Engineer: Which surface does this nanobody cover? The target is an AsnC family protein from Saccharopolyspora.

Target sequence: MGLQALIGVFAAAGTTREALTALLTEQEEIARAWTTAGSADALALIHARDSDHLEQIILRLQRTKAVVHTRTQILLTELVSRG

Starting nanobody: QVQLVESGGGLVQAGGSLRLSCAASGNVSSIRDVGWYRQTPGSQRELVATIRIYADGRAGNTNYVDSVKGRFTISGDNAKNTVYLQMSSLKPEDTAVYYCNLLVFNVATMEYYNYWGQGTQVTVSS

Computed backbone of the complex, before any changes:
Amino acid sequence: MGLQALIGVFAAAGTTREALTALLTEQEEIARAWTTAGSADALALIHARDSDHLEQIILRLQRTKAVVHTRTQILLTELVSRG
Amino acid sequence: QVQLVESGGGLVQAGGSLRLSCAASGNVSSIRDVGWYRQTPGSQRELVATIRIYADGRAGNTNYVDSVKGRFTISGDNAKNTVYLQMSSLKPEDTAVYYCNLLVFNVATMEYYNYWGQGTQVTVSS
Repeated sequence: MGLQALIGVFAAAGTTREALTALLTEQEEIARAWTTAGSADALALIHARDSDHLEQIILRLQRTKAVVHTRTQILLTELVSRG
Repeated sequence: QVQLVESGGGLVQAGGSLRLSCAASGNVSSIRDVGWYRQTPGSQRELVATIRIYADGRAGNTNYVDSVKGRFTISGDNAKNTVYLQMSSLKPEDTAVYYCNLLVFNVATMEYYNYWGQGTQVTVSS
């Protein structure tokens, strides 16, 4: 029960990796997060109870000075799961 | 590209009133949240009030930080692409730089974009 989503986070110019890590670490709903090559500055895997909770998480991120843009993709059926 | 211009700040006596304006350049036809934040030196920006504006320009839900409830009112004027913060019963602790924030939603792509204004000083003297 609930939603899984990937949030791509695009940081403001001059945001350090340390600052971005601290911001993401504060979000309880983030299970894992990575820096990525070529697009978003970070990609975060989140668990939300429902769409309202997902919106709350996105808004919390977006209302910080460090975040200028996010892109979210809700994950539906898991097709493959391996260890 | 969206630009925000705040206006309406200044010096006012305690108990007085000010109205801040936040005008957005161009037409924004997406669902968006417009907010006012404030910041004193050495502190993080604090959310003061937000208002949701729907794609057709209708105003939706508003939210306020507890310390301003009953004293501040956020409202929109769709014709002017402008959001206002009416501040009444001002206290010295309301002294801060006030920033307008526009958060635009593209629901089809699940993309959110932030825009910030330059800030306007509000000073409340005792």

Analyst: It covers a helix, a neighbouring strand and the loop between them. Binder CDR3 residues M110, Y112 and N114 form backbone hydrogen bonds with target T72, T70 and V68, like an added strand. On the helix, binder R52 and D33 form salt bridges with target E55 and R63, respectively. Numbering is sequential along each chain, not an antibody scheme. Structures and binding changes are computed, not measured, and reflect how a prediction model rates each variant's interface.

Engineer: What happens with T to D at position 109 and M to E at position 110 of the binder?

Analyst: Predicted binding is reduced. T109 only grazes the target strand, while M110 rests against target T72. Adjacent acids may be costly to shield from water there, but the variant's placement is too uncertain to tell.

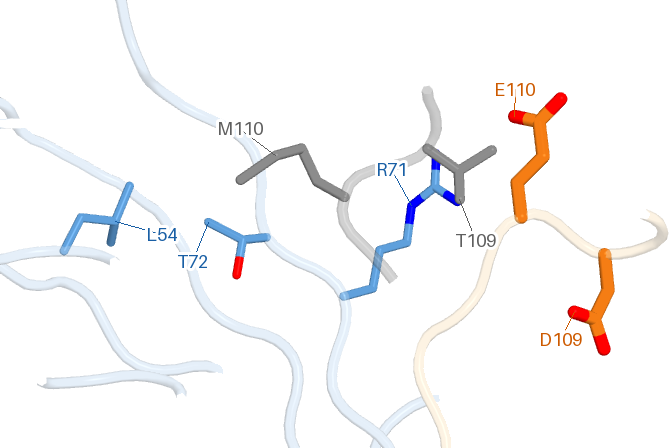
Binder E110 and D109 overlaid on the earlier pose near target R71 and T72, with old side chains gray, new ones orange and target residues blue. These views use one predicted model apiece and draw its polar contacts as dashes; the text counts only contacts that most of the models share.

Engineer: And E to R at position 111, Y to P at 113 and N to D at 114?

Analyst: Predicted affinity decreases. Binder E111 forms a salt bridge with target R71, which arginine would probably repel, and proline could distort the paired backbone. No dependable pose separates these possibilities.

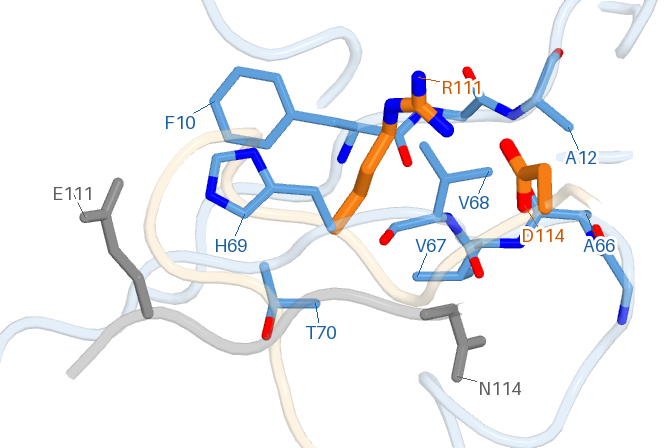
Binder D114 and R111 overlaid on the earlier pose near target V67, V68 and H69.

Engineer: How about L to S at position 103 with Y to F at 113?

Analyst: That scores below the starting design. Binder L103 lies against target L59 and Q62, and binder Y113 hydrogen-bonds to target H69. The new contacts are unclear, but serine offers less nonpolar surface and phenylalanine lacks the hydroxyl.

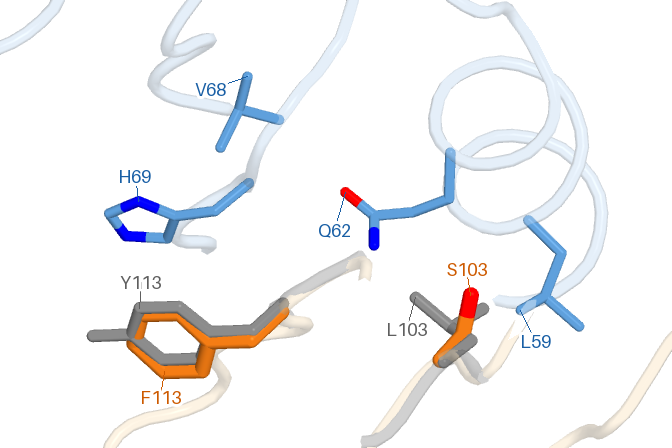
Binder F113 and S103 with target L59, Q62 and H69.

Engineer: What about T to I at position 109 with M to E at 110?

Analyst: It is predicted to bind more weakly, and its placement is uncertain. E110 now loses alongside both an acidic and a nonpolar neighbour, which casts suspicion on replacing methionine without isolating that mutation.

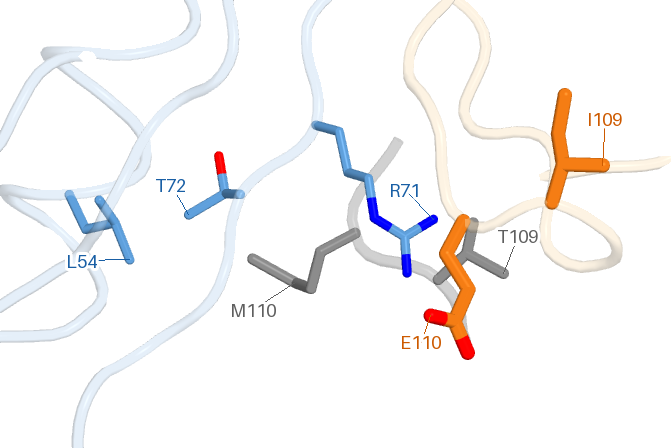
Binder E110 and I109 overlaid on the earlier pose near target R71 and T72.

Engineer: And T to D at position 109 with Y to L at 112?

Analyst: Predicted binding is reduced. The binder's Y112 ring sits against target I58 and Q62 while its backbone holds the strand. Leucine may cover the helix less well, though no reliable pose shows this, and D109 could contribute.

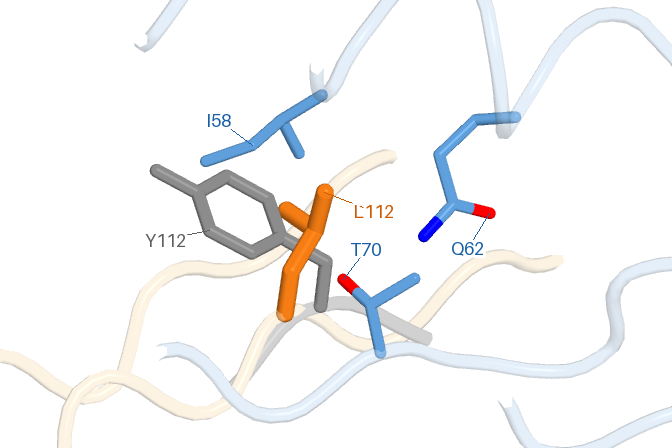
Binder L112 with target I58, Q62 and T70.

Engineer: What comes of R to L at position 52, T to V at 109 and Y to E at 112?

Analyst: Predicted affinity drops, leaving the pose unsettled. Leucine cannot keep the salt bridge to target E55, and glutamate would bring charge beside nonpolar target I58. Either could hurt.

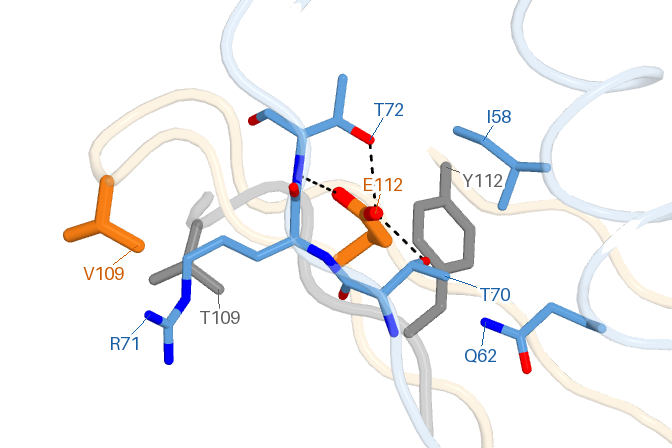
Binder E112 and V109 with target I58, Q62 and R71.

Engineer: How about M to G at position 110, Y to F at 112 and N to F at 114?

Analyst: The variant scores below the start and has no trustworthy pose. The binder's N114 amide hydrogen-bonds to the backbone of target Q62 and V67, which a phenyl ring cannot do. Glycine may also loosen the paired strand.

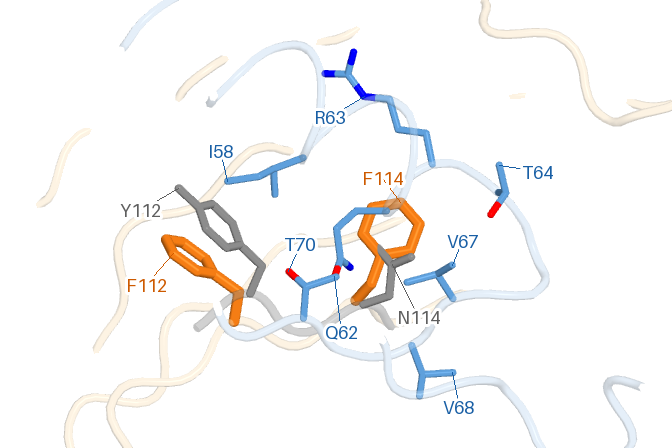
Binder F112 and F114 overlaid on the earlier pose near target I58, Q62 and V67.

Engineer: And F to Y at position 105 with Y to L at 113?

Analyst: Weaker binding is predicted. Binder F105 has no consistent partner, whereas Y113 meets target H69. Losing that ring contact and hydrogen bond is a plausible cause, although the new arrangement is unresolved.

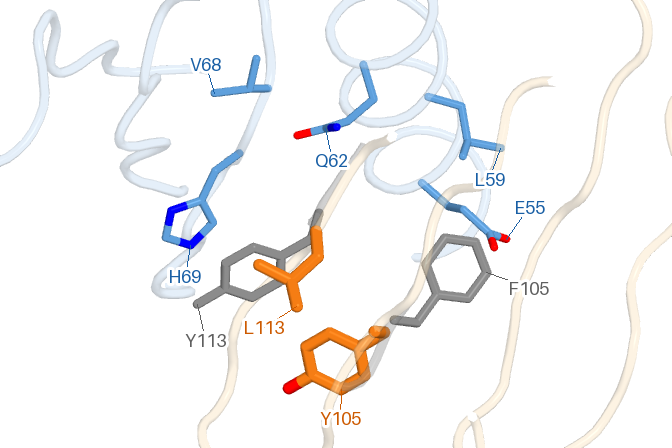
Binder L113 and Y105 overlaid on the earlier pose near target E55, L59 and H69.

Engineer: What about L to I at position 103 with A to G at 108?

Analyst: Predicted binding is greatly improved, and this becomes the current lead. Like leucine, I103 lies against target L59 and Q62, while position 108 still lacks a steady partner. Elsewhere, binder R32 gains a salt bridge to target E55, and binder R52 gains one to target D52. Binder Y113 loses its hydrogen bond to target H69, and binder N114 its packing against target V68. Different branching or a more flexible loop may reseat the binder, but neither mutation can take the credit alone.

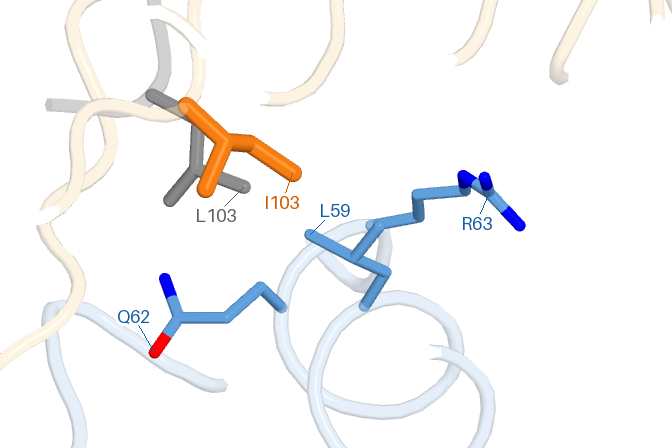
Binder I103 with target L59, Q62 and R63.

Engineer: From that lead, what about I to E at position 103 and N to Q at 114?

Analyst: Predicted affinity decreases sharply, with no clear placement. Glutamate would put charge against target L59, and the longer glutamine may overshoot the target backbone that N114 reaches.

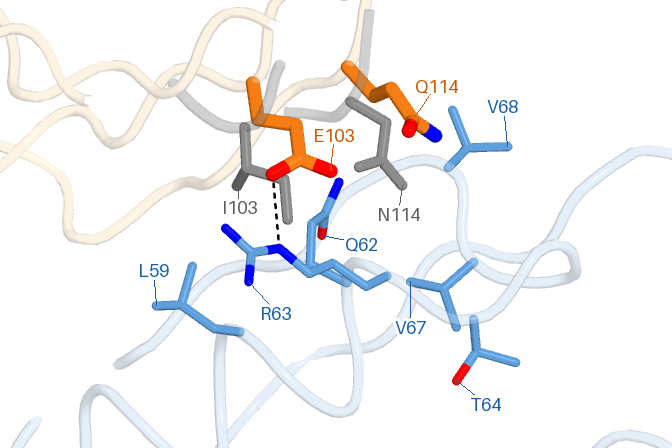
Binder Q114 and E103 with target L59, Q62 and V67.

Engineer: And R to L at position 52, I to L at 103 and Y to F at 113?

Analyst: That scores far below the current lead. The pose is doubtful, but L52 cannot form salt bridges with target D52 and E55. Restoring leucine at 103 may also undo some of the earlier gain.

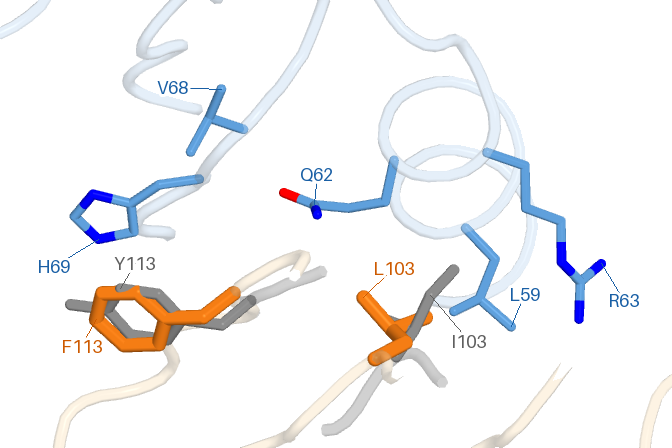
Binder L103 and F113 with target L59, Q62 and H69.

Engineer: How about T to N at position 109, Y to G at 112 and N to Q at 114?

Analyst: Predicted binding is greatly reduced. In the lead, binder Y112 touches target E55, I58, L59 and Q62, hydrogen-bonding to that glutamate. Glycine would presumably leave a gap, though the variant's own contacts are unknown.

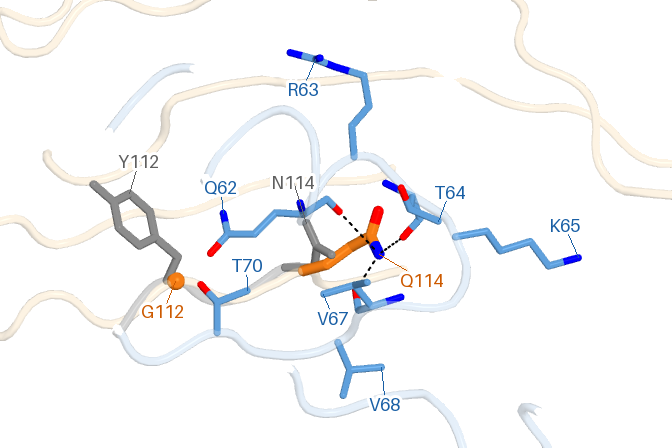
Binder G112 and Q114 with target Q62, V68 and T70.

Engineer: What follows from R to Y at position 52, I to Y at 103 and M to T at 110?

Analyst: Much weaker binding is predicted, without a settled pose. Y52 lacks the charge that suits the target's acids, Y103 may crowd the helix, and T110 may cover target T72 less well than methionine.

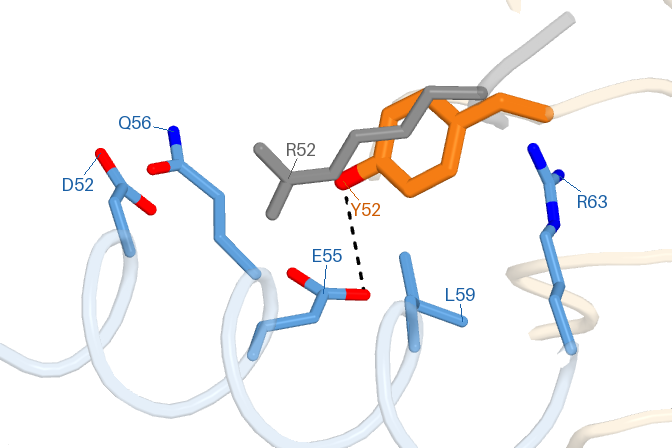
Binder Y52 with target D52, E55 and L59.

Engineer: And M to Y at position 110 with Y to E at 112?

Analyst: Predicted affinity falls steeply. E112 replaces the ring with an acid that target E55 would probably repel. With the geometry uncertain, the effect of a bulky ring beside target T72 remains open.

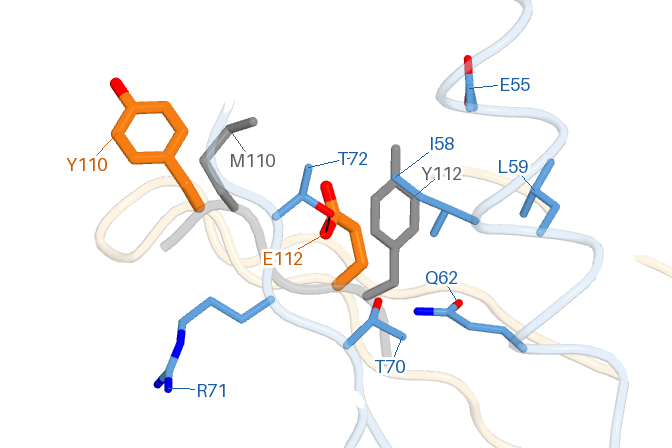
Binder E112 and Y110 with target E55, I58 and T72.

Engineer: What about T to L at position 50, I to D at 103 and Y to F at 112?

Analyst: It scores far below the lead and cannot be placed reliably. Binder T50 only brushes target R63. Aspartate seems a poor partner for target L59, and F112 cannot keep the hydrogen bond to target E55.

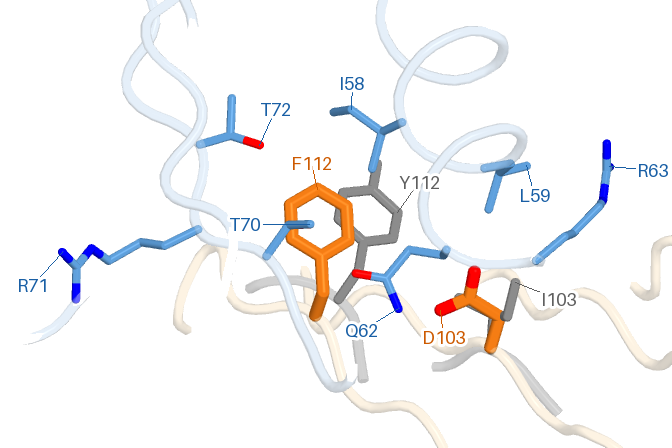
Binder F112 and D103 overlaid on the earlier pose near target I58, L59 and Q62.

Engineer: And R to K at position 32, E to L at 111 and N to Y at 114?

Analyst: Predicted binding is strongly reduced. Lysine keeps the charge facing target E55 but has less reach, leucine removes an acid near target R71, and tyrosine may be too large for asparagine's place by the target loop. The pose is too uncertain to choose among these.

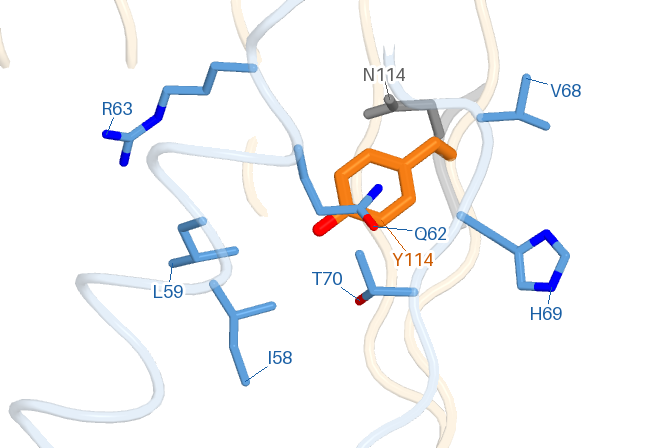
Binder Y114 overlaid on the earlier pose near target Q62, R63 and V68.

Engineer: How about T to E at position 109, Y to F at 112 and Y to S at 113?

Analyst: Predicted affinity decreases. F112 keeps the helix packing and backbone pairing but loses the hydrogen bond to target E55. S113 merely skims target H69, where tyrosine rests against it, and E109, like threonine, hardly reaches target R71. Binder R32 and M110 also lose packing, so several small losses may add up.

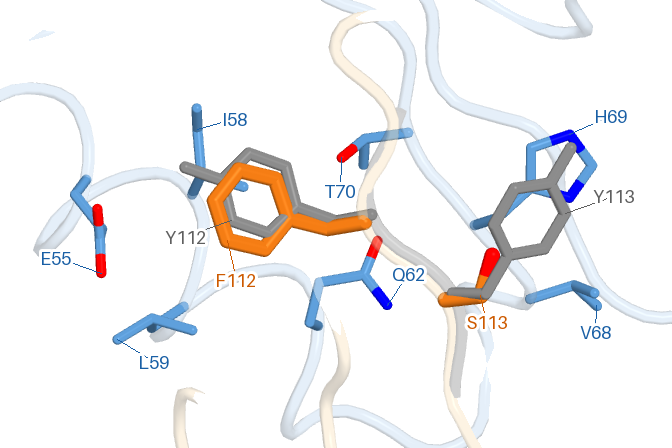
Binder F112 and S113 with target E55, I58 and H69.

Engineer: And I to Y at position 103, Y to F at 112 and Y to Q at 113?

Analyst: The variant is predicted to bind far more weakly. Its contacts are unresolved, but crowding at target L59 could compound the loss of the hydroxyl facing target E55 and the ring against target H69.

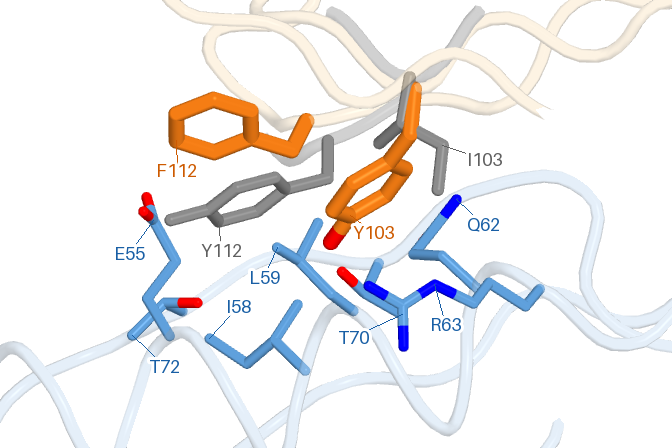
Binder F112 and Y103 overlaid on the earlier pose near target E55, L59 and Q62.

Engineer: What about D to N at position 33, I to V at 103 and F to L at 105?

Analyst: Predicted affinity increases, making this the current lead. N33 still touches target L59 but gives up the salt bridge to target R63, which now lies against binder Y37 and L47. V103 keeps its contacts with target L59 and Q62, and L105 just reaches target E55. Binder Y112 trades packing on target Q62 for a backbone hydrogen bond, and binder R45 no longer rests on target K65. Smaller side chains may let the framework settle against the helix, though no mutation is isolated.

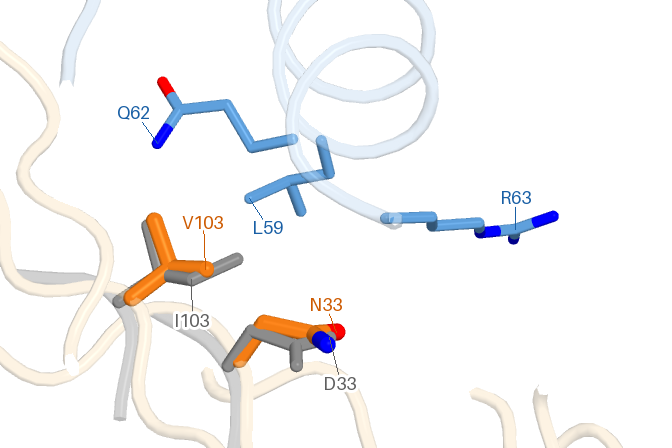
Binder V103 and N33 with target L59, Q62 and R63.

Engineer: Which design comes out best overall?

Analyst: That one, which scores far above the start and has a confidently predicted interface. It carries D to N at position 33, L to V at 103, F to L at 105 and A to G at 108.

Final sequence: QVQLVESGGGLVQAGGSLRLSCAASGNVSSIRNVGWYRQTPGSQRELVATIRIYADGRAGNTNYVDSVKGRFTISGDNAKNTVYLQMSSLKPEDTAVYYCNLVVLNVGTMEYYNYWGQGTQVTVSS

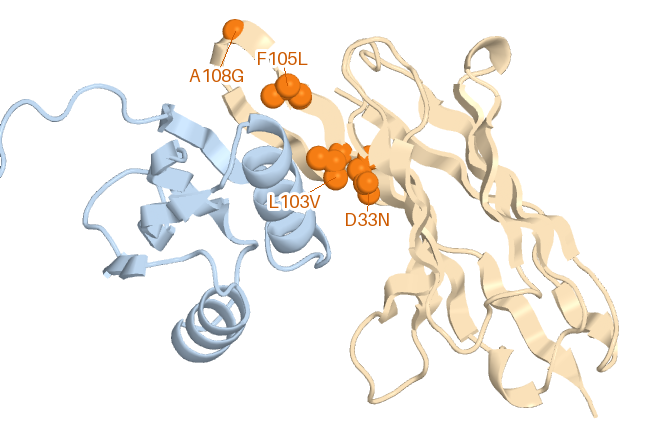
The whole final complex, with the target pale blue, the binder pale orange and side chains that differ from the start as orange spheres.

Engineer: So what does this target want from a binder?

Analyst: The predictions favor a CDR3 whose backbone pairs with target V68, T70 and T72. Along it, they favor methionine at 110, a tyrosine at 112 that covers target I58 and hydrogen-bonds to target E55, tyrosine at 113 against target H69, and a short amide at 114 reaching the target backbone. For the helix, they favor arginines at binder 32 and 52 facing the acidic patch of target D52 and E55, and a compact, branched nonpolar residue at 103 against target L59. Target R63 can be met by framework packing without a salt bridge.

Variants score lower when they carry polar or aromatic residues at 103, acids at 110 or 112, or replacements for R52, Y112, Y113 or N114 in the binder. Because the mutations all come in groups, each of these preferences is an inference.